The binder covers a patch of strands and adjoining loops on a TRAM domain-containing protein from Planctomycetia, where leucine, isoleucine, valine and phenylalanine side chains lie among aspartates and glutamines. It is a nanobody, and numbering runs sequentially along each chain, not by an antibody scheme. None of these binders has been made or assayed, so every structure and binding effect is a prediction.

Target sequence: MTAEKFETVLDEIRLRQGTRNPVVQLDTAGRTIRGRVGDFVVDRSSRRPHSPFGIVSIEQPGLVPGPLLLVQVADILEDGVREVPARRAALAGSGV

Starting nanobody: QVKLEESGGGLVQAGGSLRLSCAASERPSDVFAMAWFRQAPGAEREFVAVIVQGVDFTYYADSVKGRFTISRDNAKVTVYLQMNNLKREDTAVYFCAVLLLNGYVTIPSGYQYWGQGTQVTVSS

Predicted structure:
Amino acid sequence: MTAEKFETVLDEIRLRQGTRNPVVQLDTAGRTIRGRVGDFVVDRSSRRPHSPFGIVSIEQPGLVPGPLLLVQVADILEDGVREVPARRAALAGSGV
Amino acid sequence: QVKLEESGGGLVQAGGSLRLSCAASERPSDVFAMAWFRQAPGAEREFVAVIVQGVDFTYYADSVKGRFTISRDNAKVTVYLQMNNLKREDTAVYFCAVLLLNGYVTIPSGYQYWGQGTQVTVSS
């Protein structure tokens, strides 16, 4: 998945749920990752169309302090971002 | 095979500064991130700081945030740790590590290559 596509999908989820840090499910070639989105960072120093490098940080639910997971956005499958409904995310985290 | 070599450790007074360096003897393919970990006697190896290759992202353990700065040399596989306002609790062996793939950057088991460590001792 490109960094631009990921940002668009993430921003749509953010708008629907009213939070900057939604819980998502990310499908990659090797595994499925579920957690709260922390930071999303893109290499904007490259102006060339073939430089889509970006990372997203994922905080695992129920781990405090949790380990920090970094995921390269390029490793996420094209339709691999799944919204976790805010109700289910709240039950996995700290409540309503 | 990649070998990581740390340098810059030593004995320093509390409130002092040290700069650690870590260099790879051979360039590993596709480095994702480089990190510093530390281990005090009788303790588990703990996360200190990480820097990602290719984007402007760093992350620090709360215990060192604002005092330590991780940086890299863009021309080579080298990472630095500037340690300021050192405290007795910072006394440990400091290890450099390389992460090749996505993973948990704050956990030692996520890392594929490790240096042998450099001793930092902070006296009161």
């Amino acid at each position: 998945m490109t960094a631009e596509k990921f940002e668009t999908v993430l921003d749509e989820i953010r708008l629907r749920q009213g939070t900057r840090n939604p819980v998502v499910q990310l499908d990659t070639a090797g595994r499925t990752i579920r957690g709260r989105v922390g930071d999303f960072v893109v290499d904007r120093s490259s102006r060339r169309p073939h430089s889509p490098f970006g990372i997203v940080s994922i905080e695992q639910p129920g781990l405090v302090p949790g380990p920090l997971l970094l995921v390269q956005v390029a490793d996420i499958l094209e339709d691999g971002v799944r919204e976790v409904p805010a109700r289910r995310a709240a039950l996995a985290g700290s409540g309503v | 095979q990649v070998k990581l070599e740390e340098s810059g450790g030593g004995l320093v007074q509390a409130g002092g500064s040290l700069r650690l360096s870590c260099a790879a003897s051979e360039r590993p393919s596709d480095v994702f991130a480089m990190a510093w970990f530390r281990q005090a006697p009788g303790a588990e190896r703990e996360f200190v700081a990480v820097i990602v290759q290719g984007v402007d992202f760093t992350y620090y353990a709360d215990s060192v945030k604002g005092r330590f700065t991780i940086s890299r040399d863009n021309a080579k596989v080298t990472v630095y740790l500037q340690m300021n306002n050192l405290k007795r609790e910072d006394t440990a062996v400091y290890f450099c590590a390389v992460l090749l793939l996505n993973g948990y950057v704050t956990i030692p088991s996520g890392y594929q290559y490790w240096g042998q460590g450099t001793q930092v001792t902070v006296s009161s």

At the start, the binder's Phe32 in CDR1 and Val52, Val55 and Phe57 in CDR2 gather around target Ile55. CDR3 runs along the target strand from Leu68 to Gln72, hydrogen-bonding to its backbone. Each mutant is made from the best design so far and compared with it, and its swaps are carried forward only if it takes that place.

What does Val105Lys, in CDR3, do to the starting design? It is predicted to diminish binding greatly. Val105 pairs its backbone with target Leu68 and rests against Leu68 and Leu70, whereas the mutant cannot be placed reliably on the target. A long, charged side chain probably fits poorly against these leucines.

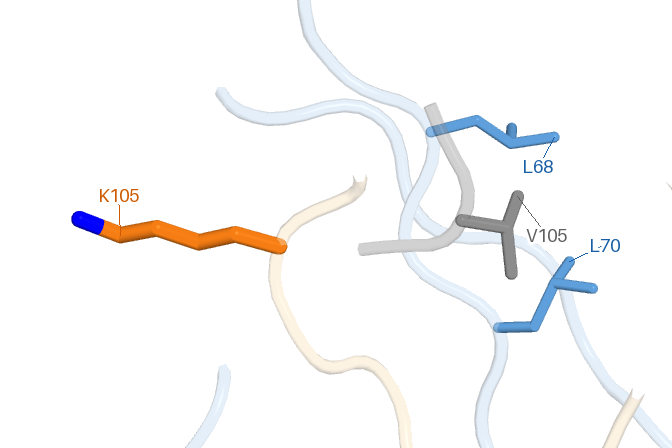
Val105Lys beside target Leu68 and Leu70, with the old side chain gray, the new one orange and target residues blue. Here and below, any dashes link polar atoms that lie close in one sampled model; a bond that most other predictions lack is treated as absent in the text.

How does the neighboring swap, Thr106Asn, fare? It is predicted to be neutral and is not kept. Asparagine preserves threonine's hydrogen bond to the backbone of target Leu68, adds one to that of Gly66, and touches Pro67 and Leu68. Binder Phe57 meanwhile loses target Leu68, which may offset the gains.

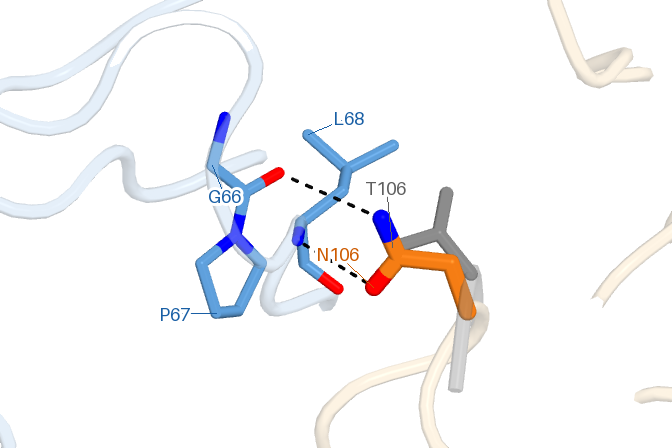
Thr106Asn with target Gly66, Pro67 and Leu68.

What follows from Asp56Glu in CDR2? The mutant ranks about level, so the starting design stays. Either acid only grazes target Val41, and the extra length apparently has little to act on.

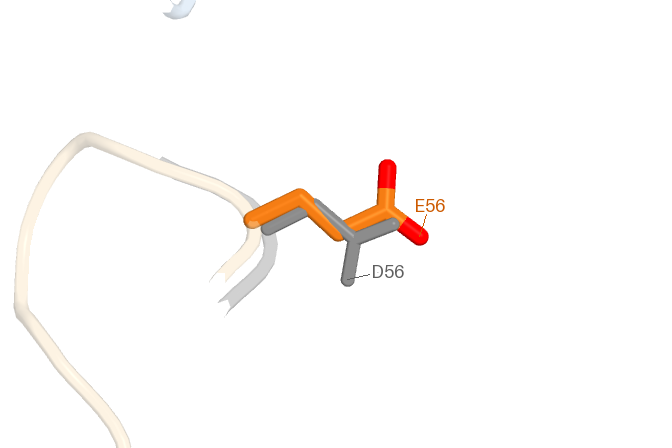
Asp56Glu, with no target residue near enough to draw.

Where does a mutant with Phe57Asp in CDR2 and Asn102Tyr in CDR3 rank? It ranks far lower. Phe57 lies against target Ile55, Leu68 and Leu70, while Asn102 hydrogen-bonds to target Asp75 and the Gln72 backbone. With both replaced, no dependable complex emerges. Putting a carboxylate on a nonpolar surface is plausibly costly, but the bulky tyrosine could also contribute.

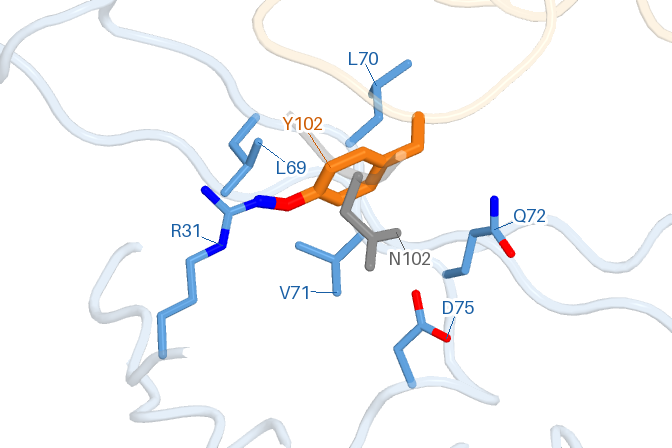
Asn102Tyr near target Val71, Gln72 and Asp75.

What is the effect of Val55Ser in CDR2? This mutant is less likely to bind, by the model. Valine nestles against target Asp43, Phe53 and Ile55, but with serine the binder's placement becomes uncertain. A small hydroxyl side chain probably cannot replace valine's nonpolar surface.

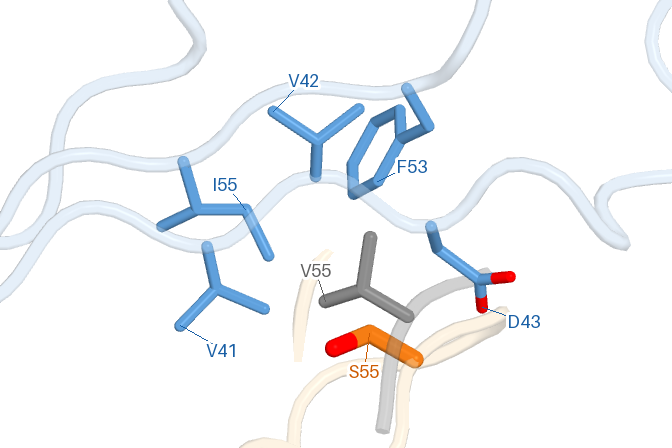
Val55Ser among target Asp43, Phe53 and Ile55.

How does Asn102Ser compare? It is predicted to boost binding and gives the best design so far. Serine still touches target Gln72 but gives up asparagine's hydrogen bonds and its contact with target Val71, and binder Tyr104 stops packing against target Gln60. These losses do not explain the gain, though a shorter side chain may be easier to accommodate.

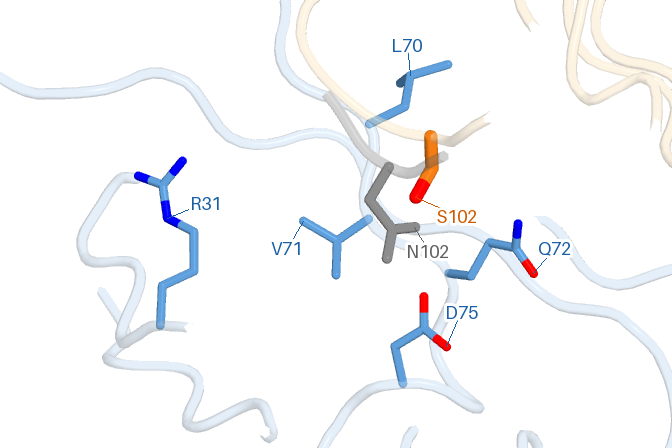
Asn102Ser beside target Val71, Gln72 and Asp75.

With Ser102 in place, what does Val52Met do in CDR2? It is predicted to be deleterious. Methionine keeps valine's contact with target Ile55 and also reaches Leu70, so added contact is no guarantee of improvement. Perhaps a long, flexible chain suits this space less well than a compact one.

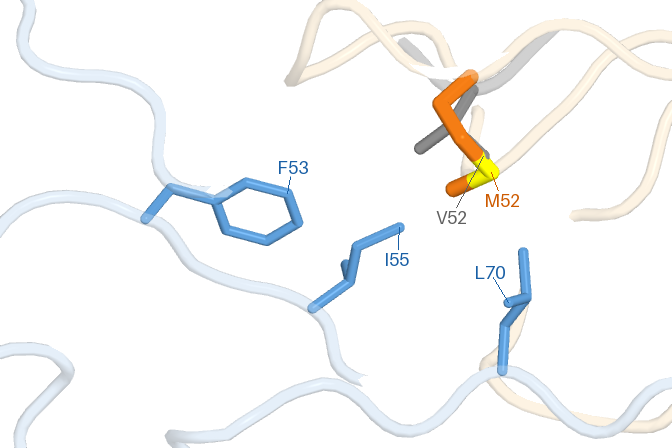
Val52Met with target Phe53, Ile55 and Leu70.

What about Val55His? The mutant is inferior by the score. In the best design so far, Val55 meets target Val42, Asp43, Phe53 and Ile55. Histidine loses Val42, and binder Phe32 comes away from target Phe53. The larger, more polar ring seems to disturb the local fit.

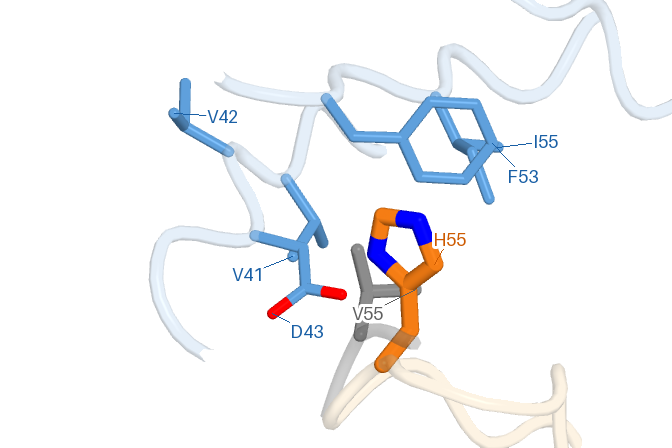
Val55His among target Val42, Asp43, Phe53 and Ile55.

How do Val52Leu and Phe57Ser perform together? The pair is predicted to be strongly deleterious. Both original residues touch target Ile55, with Phe57 also covering target Leu68 and Leu70, and the mutant finds no convincing position. Losing the aromatic ring is a likely cause, although leucine may share the blame, since methionine at binder position 52 is also unfavorable.

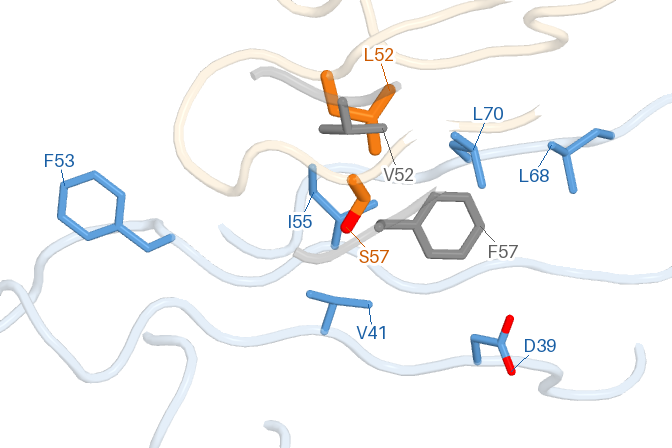
Phe57Ser and Val52Leu near target Ile55, Leu68 and Leu70.

What comes of pairing Phe57Leu in CDR2 with Tyr104Phe in CDR3? The mutant ranks lower. Leu57 touches target Val41 instead of Ile55, Leu68 and Leu70. Phe104 stays against target Pro67 and Leu69 but, lacking a hydroxyl, trades tyrosine's hydrogen bond to Gln60 for simple contact. Binder Tyr59 gains target Asp39 and Leu70, while binder Val55 loses target Val42 and Ile55. Either swap could be responsible.

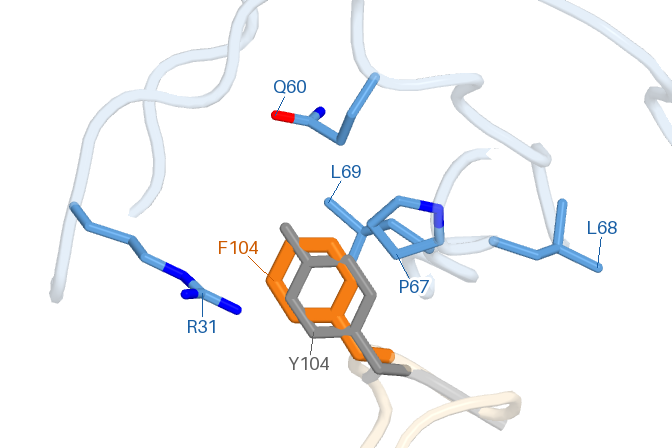
Tyr104Phe beside target Gln60, Pro67 and Leu69.

And Tyr104Trp with Thr106Arg? This combination is predicted to diminish binding. Tryptophan spreads over target Pro67, Leu68 and Leu69 without tyrosine's bond to Gln60, and arginine leans on target Leu68 without threonine's bond to its backbone. Extra bulk may be a poor exchange for those hydrogen bonds, but the two effects cannot be separated.

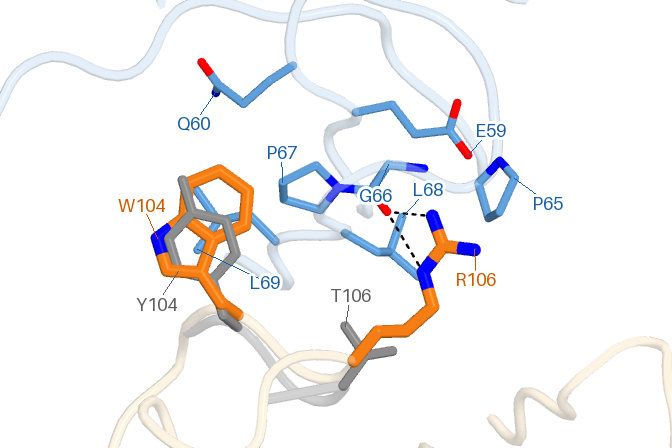
Tyr104Trp and Thr106Arg with target Gln60, Pro67, Leu68 and Leu69.

What happens with Phe32Leu in CDR1 and Asp56Thr in CDR2? The mutant is about equal by the score and is set aside. Leucine retains target Phe53 and Gln72 but lets go of Ile55 and Leu70, while threonine, like aspartate, only brushes target Val41. Binder Phe57 exchanges target Leu68 for Asp39 and Ser57. The full reach of binder Phe32 appears dispensable.

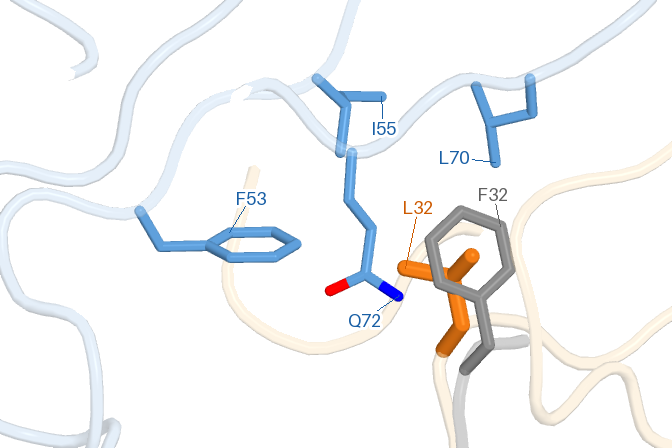
Phe32Leu near target Phe53, Ile55, Leu70 and Gln72.

How does the design respond to Gly103Glu in CDR3? The swap is predicted to be neutral, so glycine stays. Glutamate keeps the backbone pairing with target Leu70 and adds a salt bridge to target Arg31, which also gains a hydrogen bond from binder Ser102. The cost of drawing charges out of water may cancel their attraction.

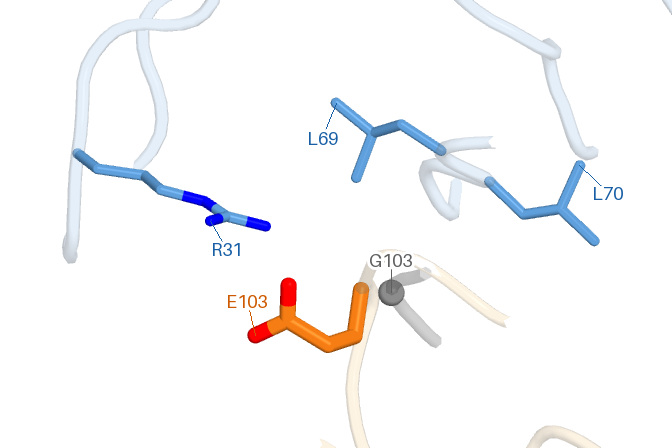
Gly103Glu with target Arg31, Leu69 and Leu70.

Where does Val55Gly rank? It ranks lower. Glycine makes a backbone hydrogen bond with target Asp43 but forfeits all of valine's packing, and binder Phe57 loses target Ile55. Taken with serine and histidine, this suggests that the position needs a compact nonpolar side chain.

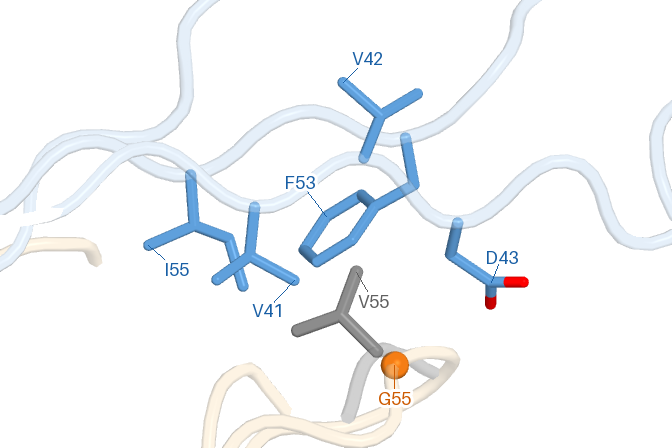
Val55Gly among target Val42, Asp43, Phe53 and Ile55.

What does Val31Arg do in CDR1? The mutant is more likely to bind, by the model, and becomes the best design so far. Valine has no lasting contact with the target, whereas arginine reaches target Phe53 and forms a salt bridge with Asp43. Binder Leu101 settles onto target Phe53 and Leu70 as binder Phe32 leaves them and Ile55. Arginine's reach, its charge or this rearrangement could underlie the gain.

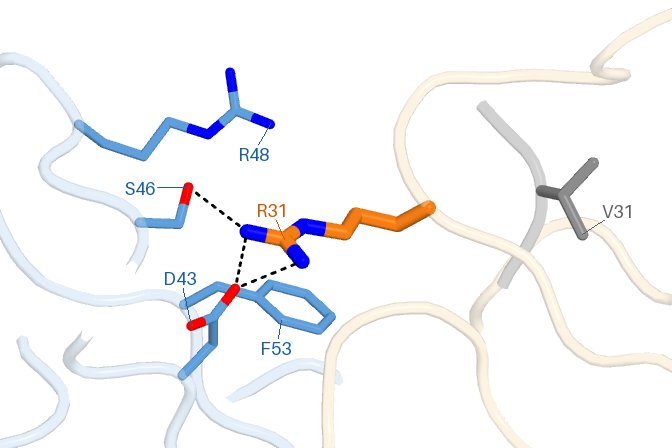
Val31Arg near target Asp43, Ser46, Arg48 and Phe53.

With binder Arg31 carried forward, how does Ser102Thr fare? It ranks about the same, and serine remains. Both residues touch target Val71 and hydrogen-bond to the Gln72 backbone, and threonine adds a bond to Asp75. Binder Arg31 trades its salt bridge for contact with target Gln72. Either small hydroxyl side chain seems acceptable here.

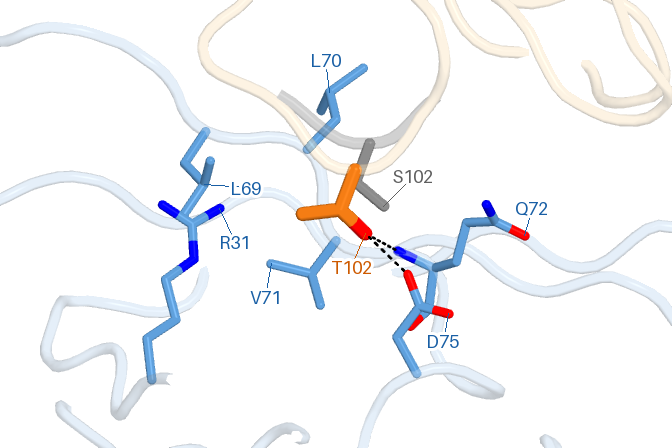
Ser102Thr beside target Val71, Gln72 and Asp75.

What is the result of Val105Thr? It is predicted to be neutral and is not adopted. Threonine preserves the backbone pairing with target Leu68 and the contact with Leu70, and replaces valine's packing against Leu68 with another hydrogen bond to its backbone. Unlike lysine, it is uncharged and shaped like valine, which probably explains the tolerance. Binder Arg31 again loses its salt bridge with no net penalty.

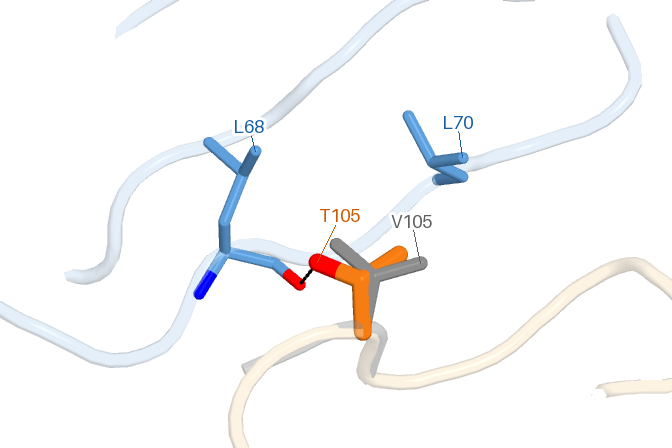
Val105Thr with target Leu68 and Leu70.

How does a mutant carrying Arg31Ile and Tyr104Trp compare? It is inferior by the score. Isoleucine loses arginine's hold on target Asp43 and Phe53, and binder Leu101 withdraws from target Phe53 and Leu70 as binder Phe32 returns to Ile55 and Leu70. Tryptophan keeps tyrosine's packing partners and adds target Leu68. Undoing the arginine's gain is a reasonable explanation, but tryptophan is never tried alone and may contribute.

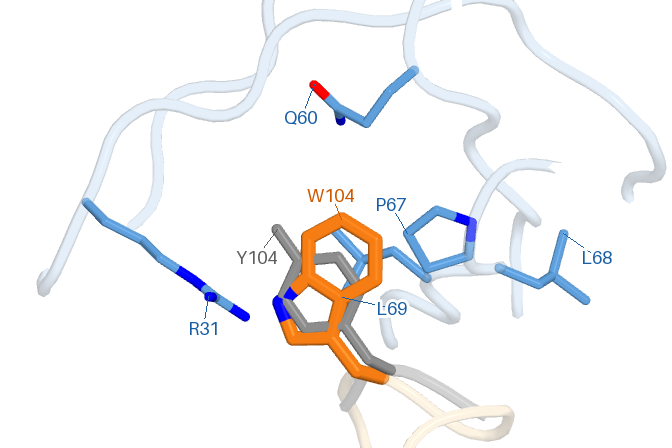
Tyr104Trp beside target Gln60, Pro67, Leu68 and Leu69.

What do Gln53Trp in CDR2 and Thr106Asn in CDR3 do together? The pair is predicted to be beneficial, and both swaps are kept. Glutamine makes no consistent contact, and tryptophan only skims target Phe53. Asparagine retains the bond to the target's Leu68 backbone, adds one to that of Gly66 and touches Pro67. Binder Val55 gains target Val42, while binder Arg31 exchanges its salt bridge for target Gln72. Since Thr106Asn alone is neutral in the starting design, the new bond does not settle which swap deserves credit.

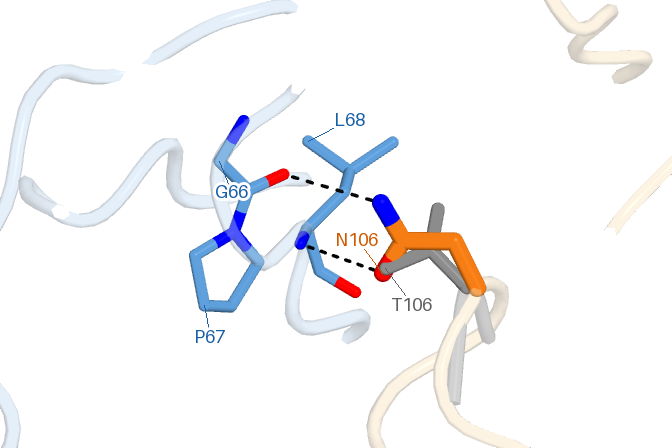
Thr106Asn alongside target Gly66, Pro67 and Leu68.

This mutant is the best overall. It carries Val31Arg, Gln53Trp, Asn102Ser and Thr106Asn, ranks far higher than the start, and has a confidently predicted interface.

Final nanobody: QVKLEESGGGLVQAGGSLRLSCAASERPSDRFAMAWFRQAPGAEREFVAVIVWGVDFTYYADSVKGRFTISRDNAKVTVYLQMNNLKREDTAVYFCAVLLLSGYVNIPSGYQYWGQGTQVTVSS

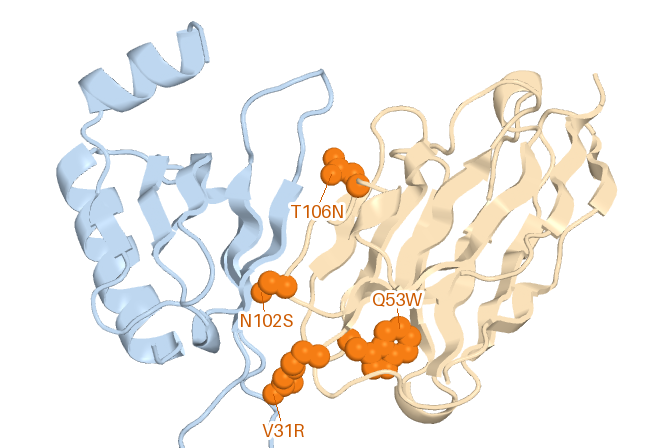
The final complex, with the target pale blue, the binder pale orange and side chains that differ from the start as orange spheres.

The predictions favor a binder that combines backbone pairing with close nonpolar packing. In CDR3, Gly103 and Val105 pair with target Leu70 and Leu68. Binder position 105 suits a small branched residue, valine or threonine, and position 102 suits serine or threonine. Tyr104 covers target Pro67 and Leu69 while bonding to Gln60, and asparagine or threonine at binder position 106 bonds to the target backbone.

In CDR2, the predictions favor compact valines at positions 52 and 55 against target Ile55. They also appear to favor Phe57, although it, like Tyr104, is only ever replaced alongside another swap. Trp53 is supported only in company with Asn106. In CDR1, arginine at position 31 is favored and reaches target Phe53, though its salt bridge seems optional. The changes to avoid are lysine at binder position 105, a longer chain at 52, a tiny or polar residue at 55 and, probably, loss of the ring at 57.